The target is a bacterial acyl carrier protein.

Target sequence: MTTPALSKAEVYEQLKQVLVDEFGLPADQLGPEAHLVKDLDLDSIDWIDMAVALEVKTGQELKQQELASIRTIQDVVDVIHRKLQPGQP

Starting binder: PRRRRRRRRSKFSEAIIFETLWQIKQEVRREVEAAGIEGKEGLRLIQRIFREKKEEFVDFLDALQ

Backbone model:
């Protein structure tokens, strides 16, 4: 039996843990609609540092186009979860 | 670790900073892959080296002010 892929809820929890532990963000500000720049005050330096941390946690490389299209917590969750799905079209 | 929020500096756009750091990240990935270090250990090494180079880049940006 192979290890199951992370669900969206599990991806969200890992993302929150990175943001709290690595970036000191308050957990109650990390709702799915939170905007990374406007609400969480992440700049490009923080954003790429966060992306690298997520690649370590999930084992999934984030592509430049994916990083450029992401605006909210939910966007990150959706991109990572999509990459984890076997047989994704 | 305590992270200080970066105030916007007038000299460089976010797009330029993003592209530069992206290229640094890709260079680090290539170096680690060339060294033959794979899997989670390779990803952790990429992160460690990237953070070092990120700090050098930040210091460079600050020196230009």
């Amino acid at each position: 039996m192979t290890t199951p892929a992370l669900s969206k809820a599990e991806v969200y929890e890992q993302l929150k843990q990175v943001l709290v532990d690595e970036f000191g963000l308050p957990a109650d500000q990390l709702g799915p609609e939170a905007h990374l720049v406007k609400d969480l005050d992440l700049d490009s330096i923080d954003w790429i540092d966060m992306a690298v941390a997520l690649e370590v946690k999930t084992g999934q490389e984030l592509k430049q186009q994916e990083l450029a299209s992401i605006r909210t917590i939910q966007d990150v969750v959706d991109v990572i979860h999509r990459k984890l799905q076997p047989g994704q079209p | 670790p305590r992270r200080r929020r970066r105030r916007r500096r007038s000299k460089f756009s976010e797009a330029i900073i993003f592209e530069t750091l992206w290229q640094i990240k890709q260079e680090v990935r290539r170096e680690v892959e060339a060294a033959g270090i794979e899997g989670k250990e390779g990803l952790r090494l990429i992160q460690r080296i990237f953070r070092e180079k990120k700090e050098e880049f930040v210091d460079f940006l600050d020196a230009l002010q």

All structures and binding effects described here come from computation, and none has been measured.

## Design 1

The binder's Arg5 goes to Trp, Gln26 to Ser and Phe50 to Leu, for a predicted loss. In helix 2, Phe50 lies against target Ile48 and Val52, whereas the smaller Leu reaches only Ile48. Binder Arg51 also loses its salt bridges to target Glu22 and Asp49. Trp5, in the N-terminal loop, meets target Ile45, apparently without making up the difference.

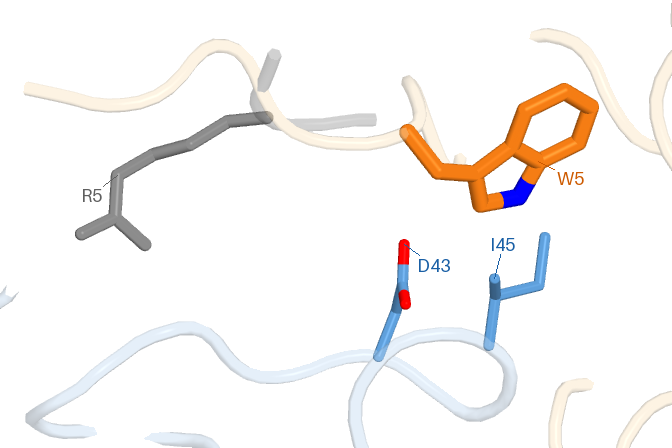
Arg5 to Trp near target Asp43 and Ile45, with the old binder overlaid on the new pose, the old side chain gray, the new one orange and target residues blue. Dashes in these pictures mark polar contacts in a single prediction; the text follows the consensus of the predictions, so the two can differ.

## Design 2

Glu14 to Asp, Phe18 to Pro, Phe50 to Trp and Val58 to Ala come out far behind in the prediction. The binder shifts, and the shorter Asp14 loses the hydrogen bonds to target Ser44. Pro18 gives up target Trp47, Ile48 and Leu67, and Ala58 leaves target Ile45. Proline may also distort helix 1, though no one mutation can be blamed.

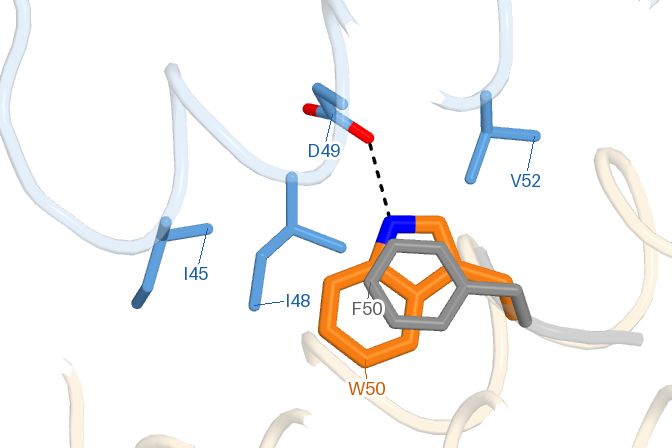
Phe50 to Trp beside target Ile45, Ile48, Asp49 and Val52.

## Design 3

Arg5 to Lys, Phe18 to Met, Leu21 to Ile and Lys54 to Asp are predicted to be very harmful. The binder cannot be placed reliably, so its new contacts are unknown. In the parent sequence, Lys54 of helix 2 pairs with target Asp49, which an Asp would plausibly repel.

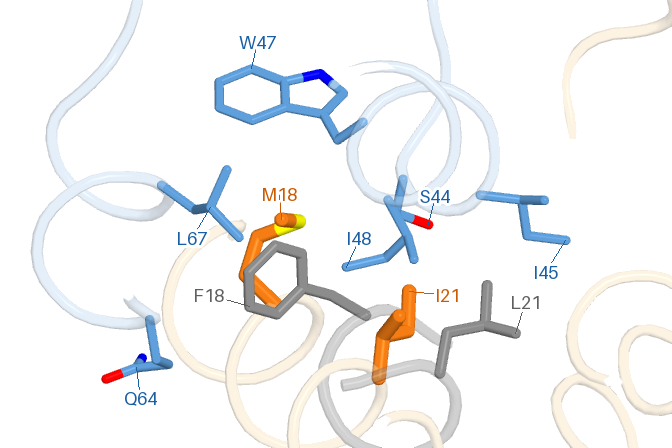
Phe18 to Met and Leu21 to Ile, with target Ile45, Trp47, Ile48 and Leu67.

## Design 4

With Pro1 to Asn, Phe18 to Ile, Leu21 to Ile and Lys25 to Arg, the binder is predicted to bind more weakly. Ile21 and Arg25 keep their predecessors' partners. Ile18, however, trades a hydrophobic patch for target Ser44, and binder Glu14 loses part of its hydrogen bonding to that serine. The trouble may lie in this stretch of helix 1.

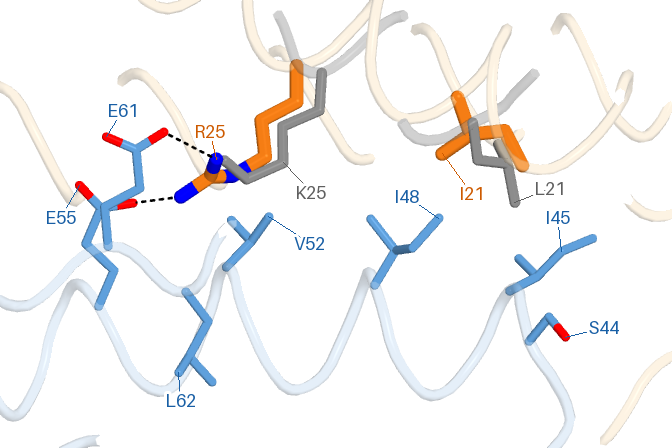
Lys25 to Arg and Leu21 to Ile, with target Ile45, Ile48, Val52 and Glu55.

## Design 5

Phe50 to Tyr, on its own, is a predicted gain. The ring stays on target Ile48 but leaves Val52. Binder Lys25 gains a salt bridge to target Glu61, and binder Phe18 reaches target Ser44, while helix 1 sheds some hydrophobic contact. A hydroxyl may suit this spot next to target Asp49, but the contacts do not clearly explain the gain. Tyr50 enters the parent sequence.

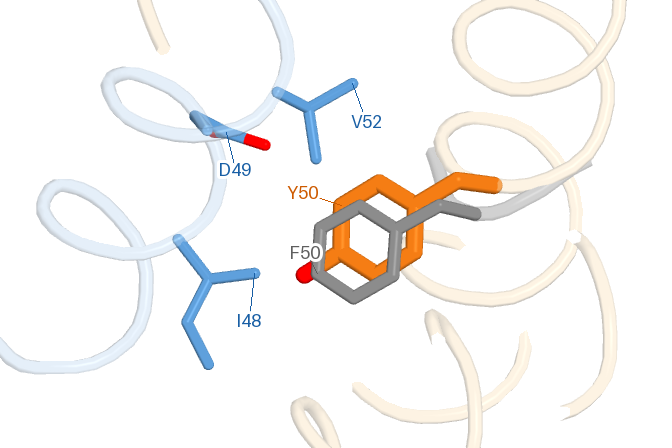
Phe50 to Tyr beside target Ile48, Asp49 and Val52.

## Design 6

Arg5 to Gln, Arg29 to Phe and Lys54 to Phe bring a large predicted loss. Arg29, in helix 1, forms salt bridges with target Glu55 and Glu61, as Lys54 does with target Asp49. The new rings rest on target Glu55 and Ile45 but cannot pair with acids, which probably accounts for much of the cost.

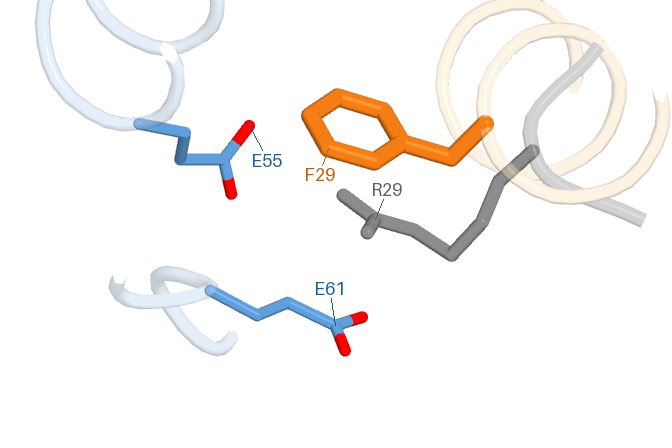
Arg29 to Phe, with target Glu55 and Glu61.

## Design 7

Arg9 to Leu, Glu14 to Gln, Ile17 to Leu and Leu21 to Ala come out ahead in the prediction. Along helix 1, Gln14 preserves the hydrogen bonds to target Ser44 while removing a negative charge near an acidic surface. Leu17 settles against target Ile45, and Ala21, though small, touches both Ile45 and Ile48. Binder Tyr50 now hydrogen bonds to target Asp49. The credit cannot be divided, and all four mutations are carried forward.

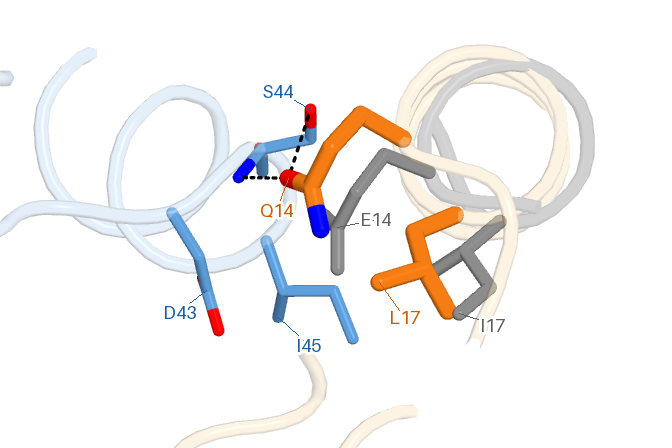
Glu14 to Gln and Ile17 to Leu near target Asp43, Ser44 and Ile45.

## Design 8

The combination of Arg8 to Leu, Trp22 to Phe, Tyr50 to Trp and Lys54 to Leu is predicted to be very harmful. Trp50 reproduces the tyrosine's contacts. Phe22, though, lacks the hydrogen bond to target Gln64, and Leu54 lacks the salt bridge to target Asp49, making these the likelier causes.

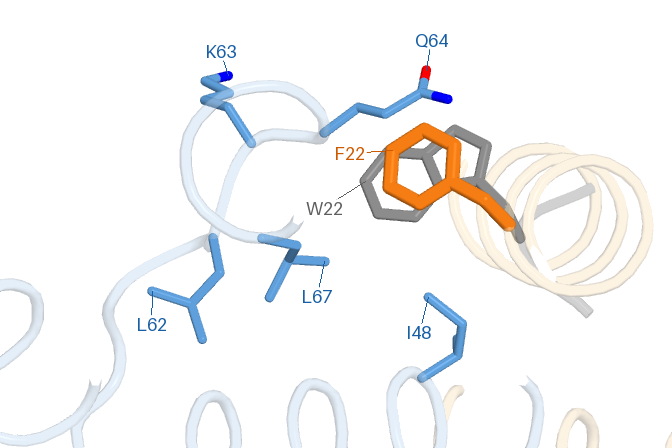
Trp22 to Phe among target Ile48, Lys63, Gln64 and Leu67.

## Design 9

After Lys25 to Ala, Val28 to Ala and Lys54 to Ile, the binder is predicted to bind far more weakly. Lys25 lies across target Ile48 and Val52 and pairs with Glu61, while Ala only grazes Ile48. Ile54 loses the bridge to target Asp49. Position 28 has no lasting contact either way, so the missing lysines probably matter most.

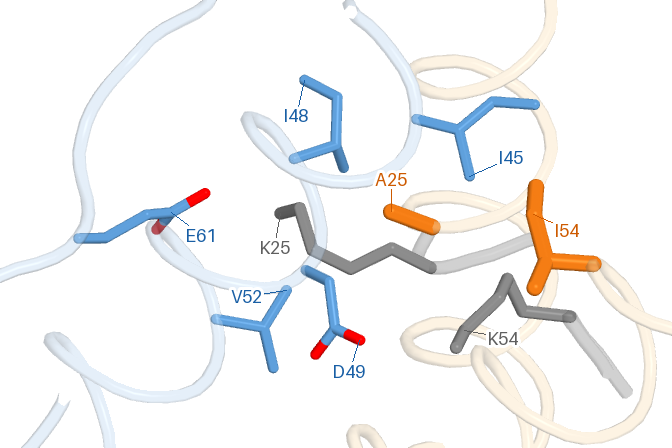
Lys25 to Ala and Lys54 to Ile, with target Ile45, Ile48, Asp49, Val52 and Glu61.

## Design 10

Trp22 to Phe, Ile37 to Val and Lys40 to Ala give a predicted loss. In helix 1, Phe22 still touches target Ile48, Gln64 and Leu67, but it leaves Lys63 and has no indole NH to offer Gln64. In helix 2, Ala40 drops a hydrogen bond to the backbone of target Val56. Either change could matter, while loop residue 37 stays off the interface.

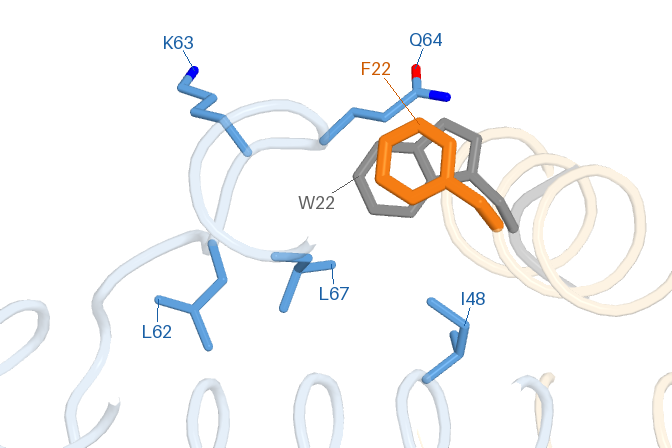
Trp22 to Phe, with target Ile48, Lys63, Gln64 and Leu67.

## Design 11

Lys54 to Ile, now alone, comes out behind in the prediction. Ile keeps the contact with target Ile45, but target Asp49 loses both the lysine's salt bridge and the hydrogen bond from binder Tyr50. Binder Arg51 pairs with that aspartate instead, which seems an inadequate substitute.

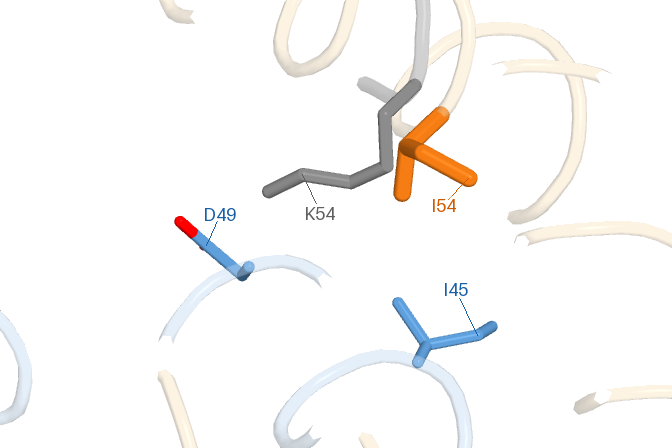
Lys54 to Ile beside target Ile45 and Asp49.

## Design 12

Arg5 to Ser, Arg7 to Val, Gln47 to Leu and Lys54 to Glu produce a large predicted loss. No trustworthy arrangement of the complex emerges, so whether Leu47 keeps the glutamine's contacts with target Val52 and Val56 is unknown. As in Design 3, an acid replaces the partner of target Asp49, suggesting repulsion.

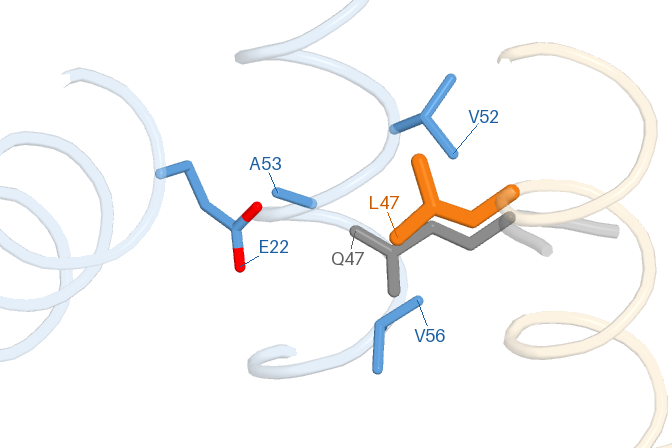
Gln47 to Leu, with target Glu22, Val52, Ala53 and Val56.

## Design 13

Lys54 to Asn is predicted to be very harmful. The short, neutral amide only brushes target Ile45 and Asp49, giving up both packing and charge pairing, and binder Tyr50 again loses its hydrogen bond. Polarity alone appears insufficient here.

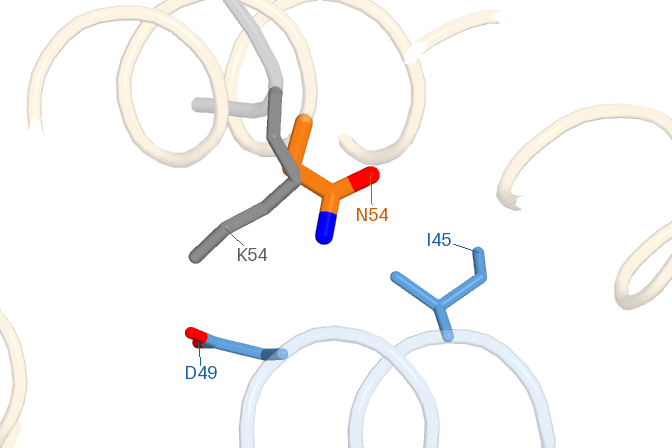
Lys54 to Asn beside target Ile45 and Asp49.

## Design 14

Arg6 to Lys, Gln14 to Met, Glu19 to Lys and Gln47 to Ala fall far behind in the prediction. Loop residue 6 exchanges salt bridges with target Asp43 and Asp46 for pairing with Asp41. Met14 hydrogen bonds to target Ser44 only through its own backbone, Lys19 loses the bond to target Gln64, and Ala47 scarcely reaches target Val52 and Val56. These losses may add up.

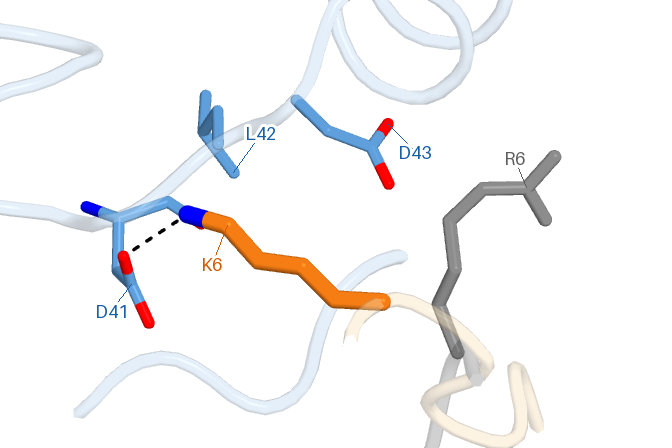
Arg6 to Lys near target Asp41, Leu42 and Asp43, with the old binder overlaid on the new pose.

## Design 15

With Lys54 to Val, the binder is predicted to bind much more weakly. Like Ile, Val touches target Ile45, while target Asp49 loses its bonds to binder positions 54 and 50. The missing charge is again the likely cause, though the contacts do not clearly show why Val costs more than Ile.

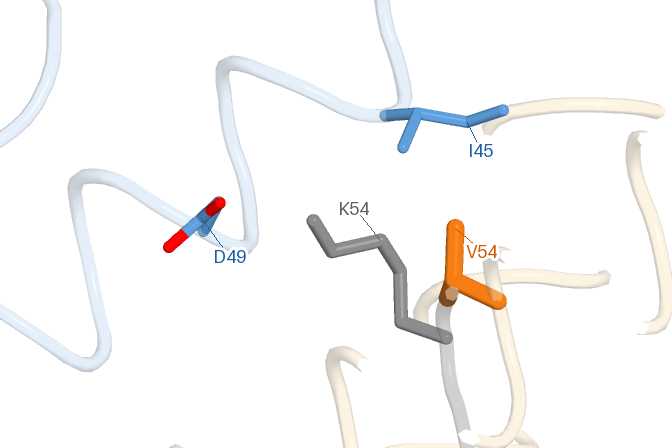
Lys54 to Val beside target Ile45 and Asp49.

## Design 16

Arg6 to His, Phe18 to Leu and Asp62 to Leu are predicted to be helpful. The binder repositions, and Leu18 leaves target Gln64 and Leu67 to sit on Ser44, Ile45 and Ile48. His6 gives up the arginine's salt bridges but hydrogen bonds to target Asp43 and touches Ile45. Binder Arg3 and Arg4 bond to the target backbone at Phe23 and Asp41 respectively, and Arg4 also pairs with target Asp46.

These loop contacts may outweigh the lost hydrogen bonds between binder Gln14 and target Ser44. Position 62 makes no stable contact, although removing its negative charge could suit an acidic target. All three mutations join the parent sequence, their separate effects unknown.

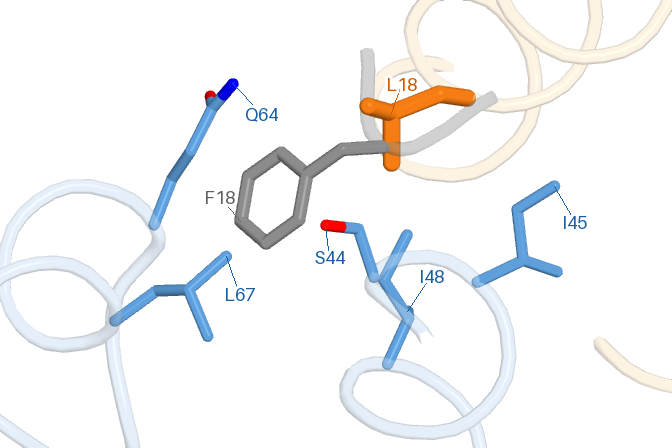
Phe18 to Leu among target Ser44, Ile45, Ile48, Gln64 and Leu67.

## Design 17

Arg3 to Phe is predicted to be harmless, with no clear gain. Arg3 rests on target Phe23 and hydrogen bonds to its backbone, whereas the new ring only skims it. This loop contact therefore seems dispensable, and the parent sequence stays as it is.

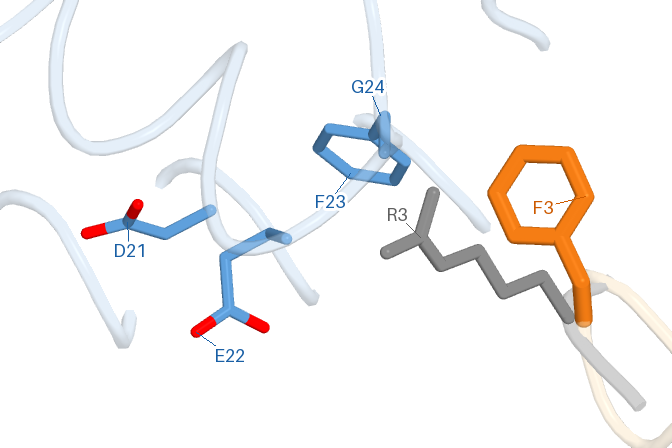
Arg3 to Phe near target Asp21, Glu22, Phe23 and Gly24.

## What the target favors

Design 16 is the best overall, far ahead of the start in the prediction. It carries Arg6 to His, Arg9 to Leu, Glu14 to Gln, Ile17 to Leu, Phe18 to Leu, Leu21 to Ala, Phe50 to Tyr and Asp62 to Leu.

Final binder: PRRRRHRRLSKFSQAILLETAWQIKQEVRREVEAAGIEGKEGLRLIQRIYREKKEEFVDFLLALQ

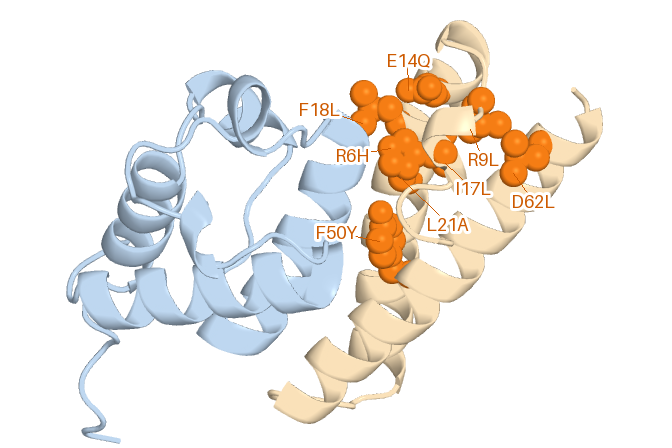
The whole final complex, with the target pale blue, the binder pale orange and side chains that differ from the start as orange spheres.

The predictions favor a binder that covers the target's hydrophobic strip of Ile45, Ile48, Val52 and Val56 and meets the surrounding acids with positive charge. Binder Leu17, Leu18, Trp22, Leu43, Gln47 and Tyr50 supply the cover. At position 50, Tyr is preferred to Phe, perhaps because it can both pack and hydrogen bond to target Asp49. The case for Trp over Phe at position 22 rests only on combined mutations.

Among the charges, the firmest predicted preference is for binder Lys54 opposite target Asp49. Binder Lys25 and Arg29 also appear useful around target Glu55 and Glu61, and the loop's Arg4, His6 and Arg7 engage the target's Asp41, Asp43 and Asp46 cluster. The predictions argue against hydrophobic or short neutral side chains at position 54. Less directly, they disfavor an acid there, removal of the positive charges at positions 25 and 29, and proline within helix 1.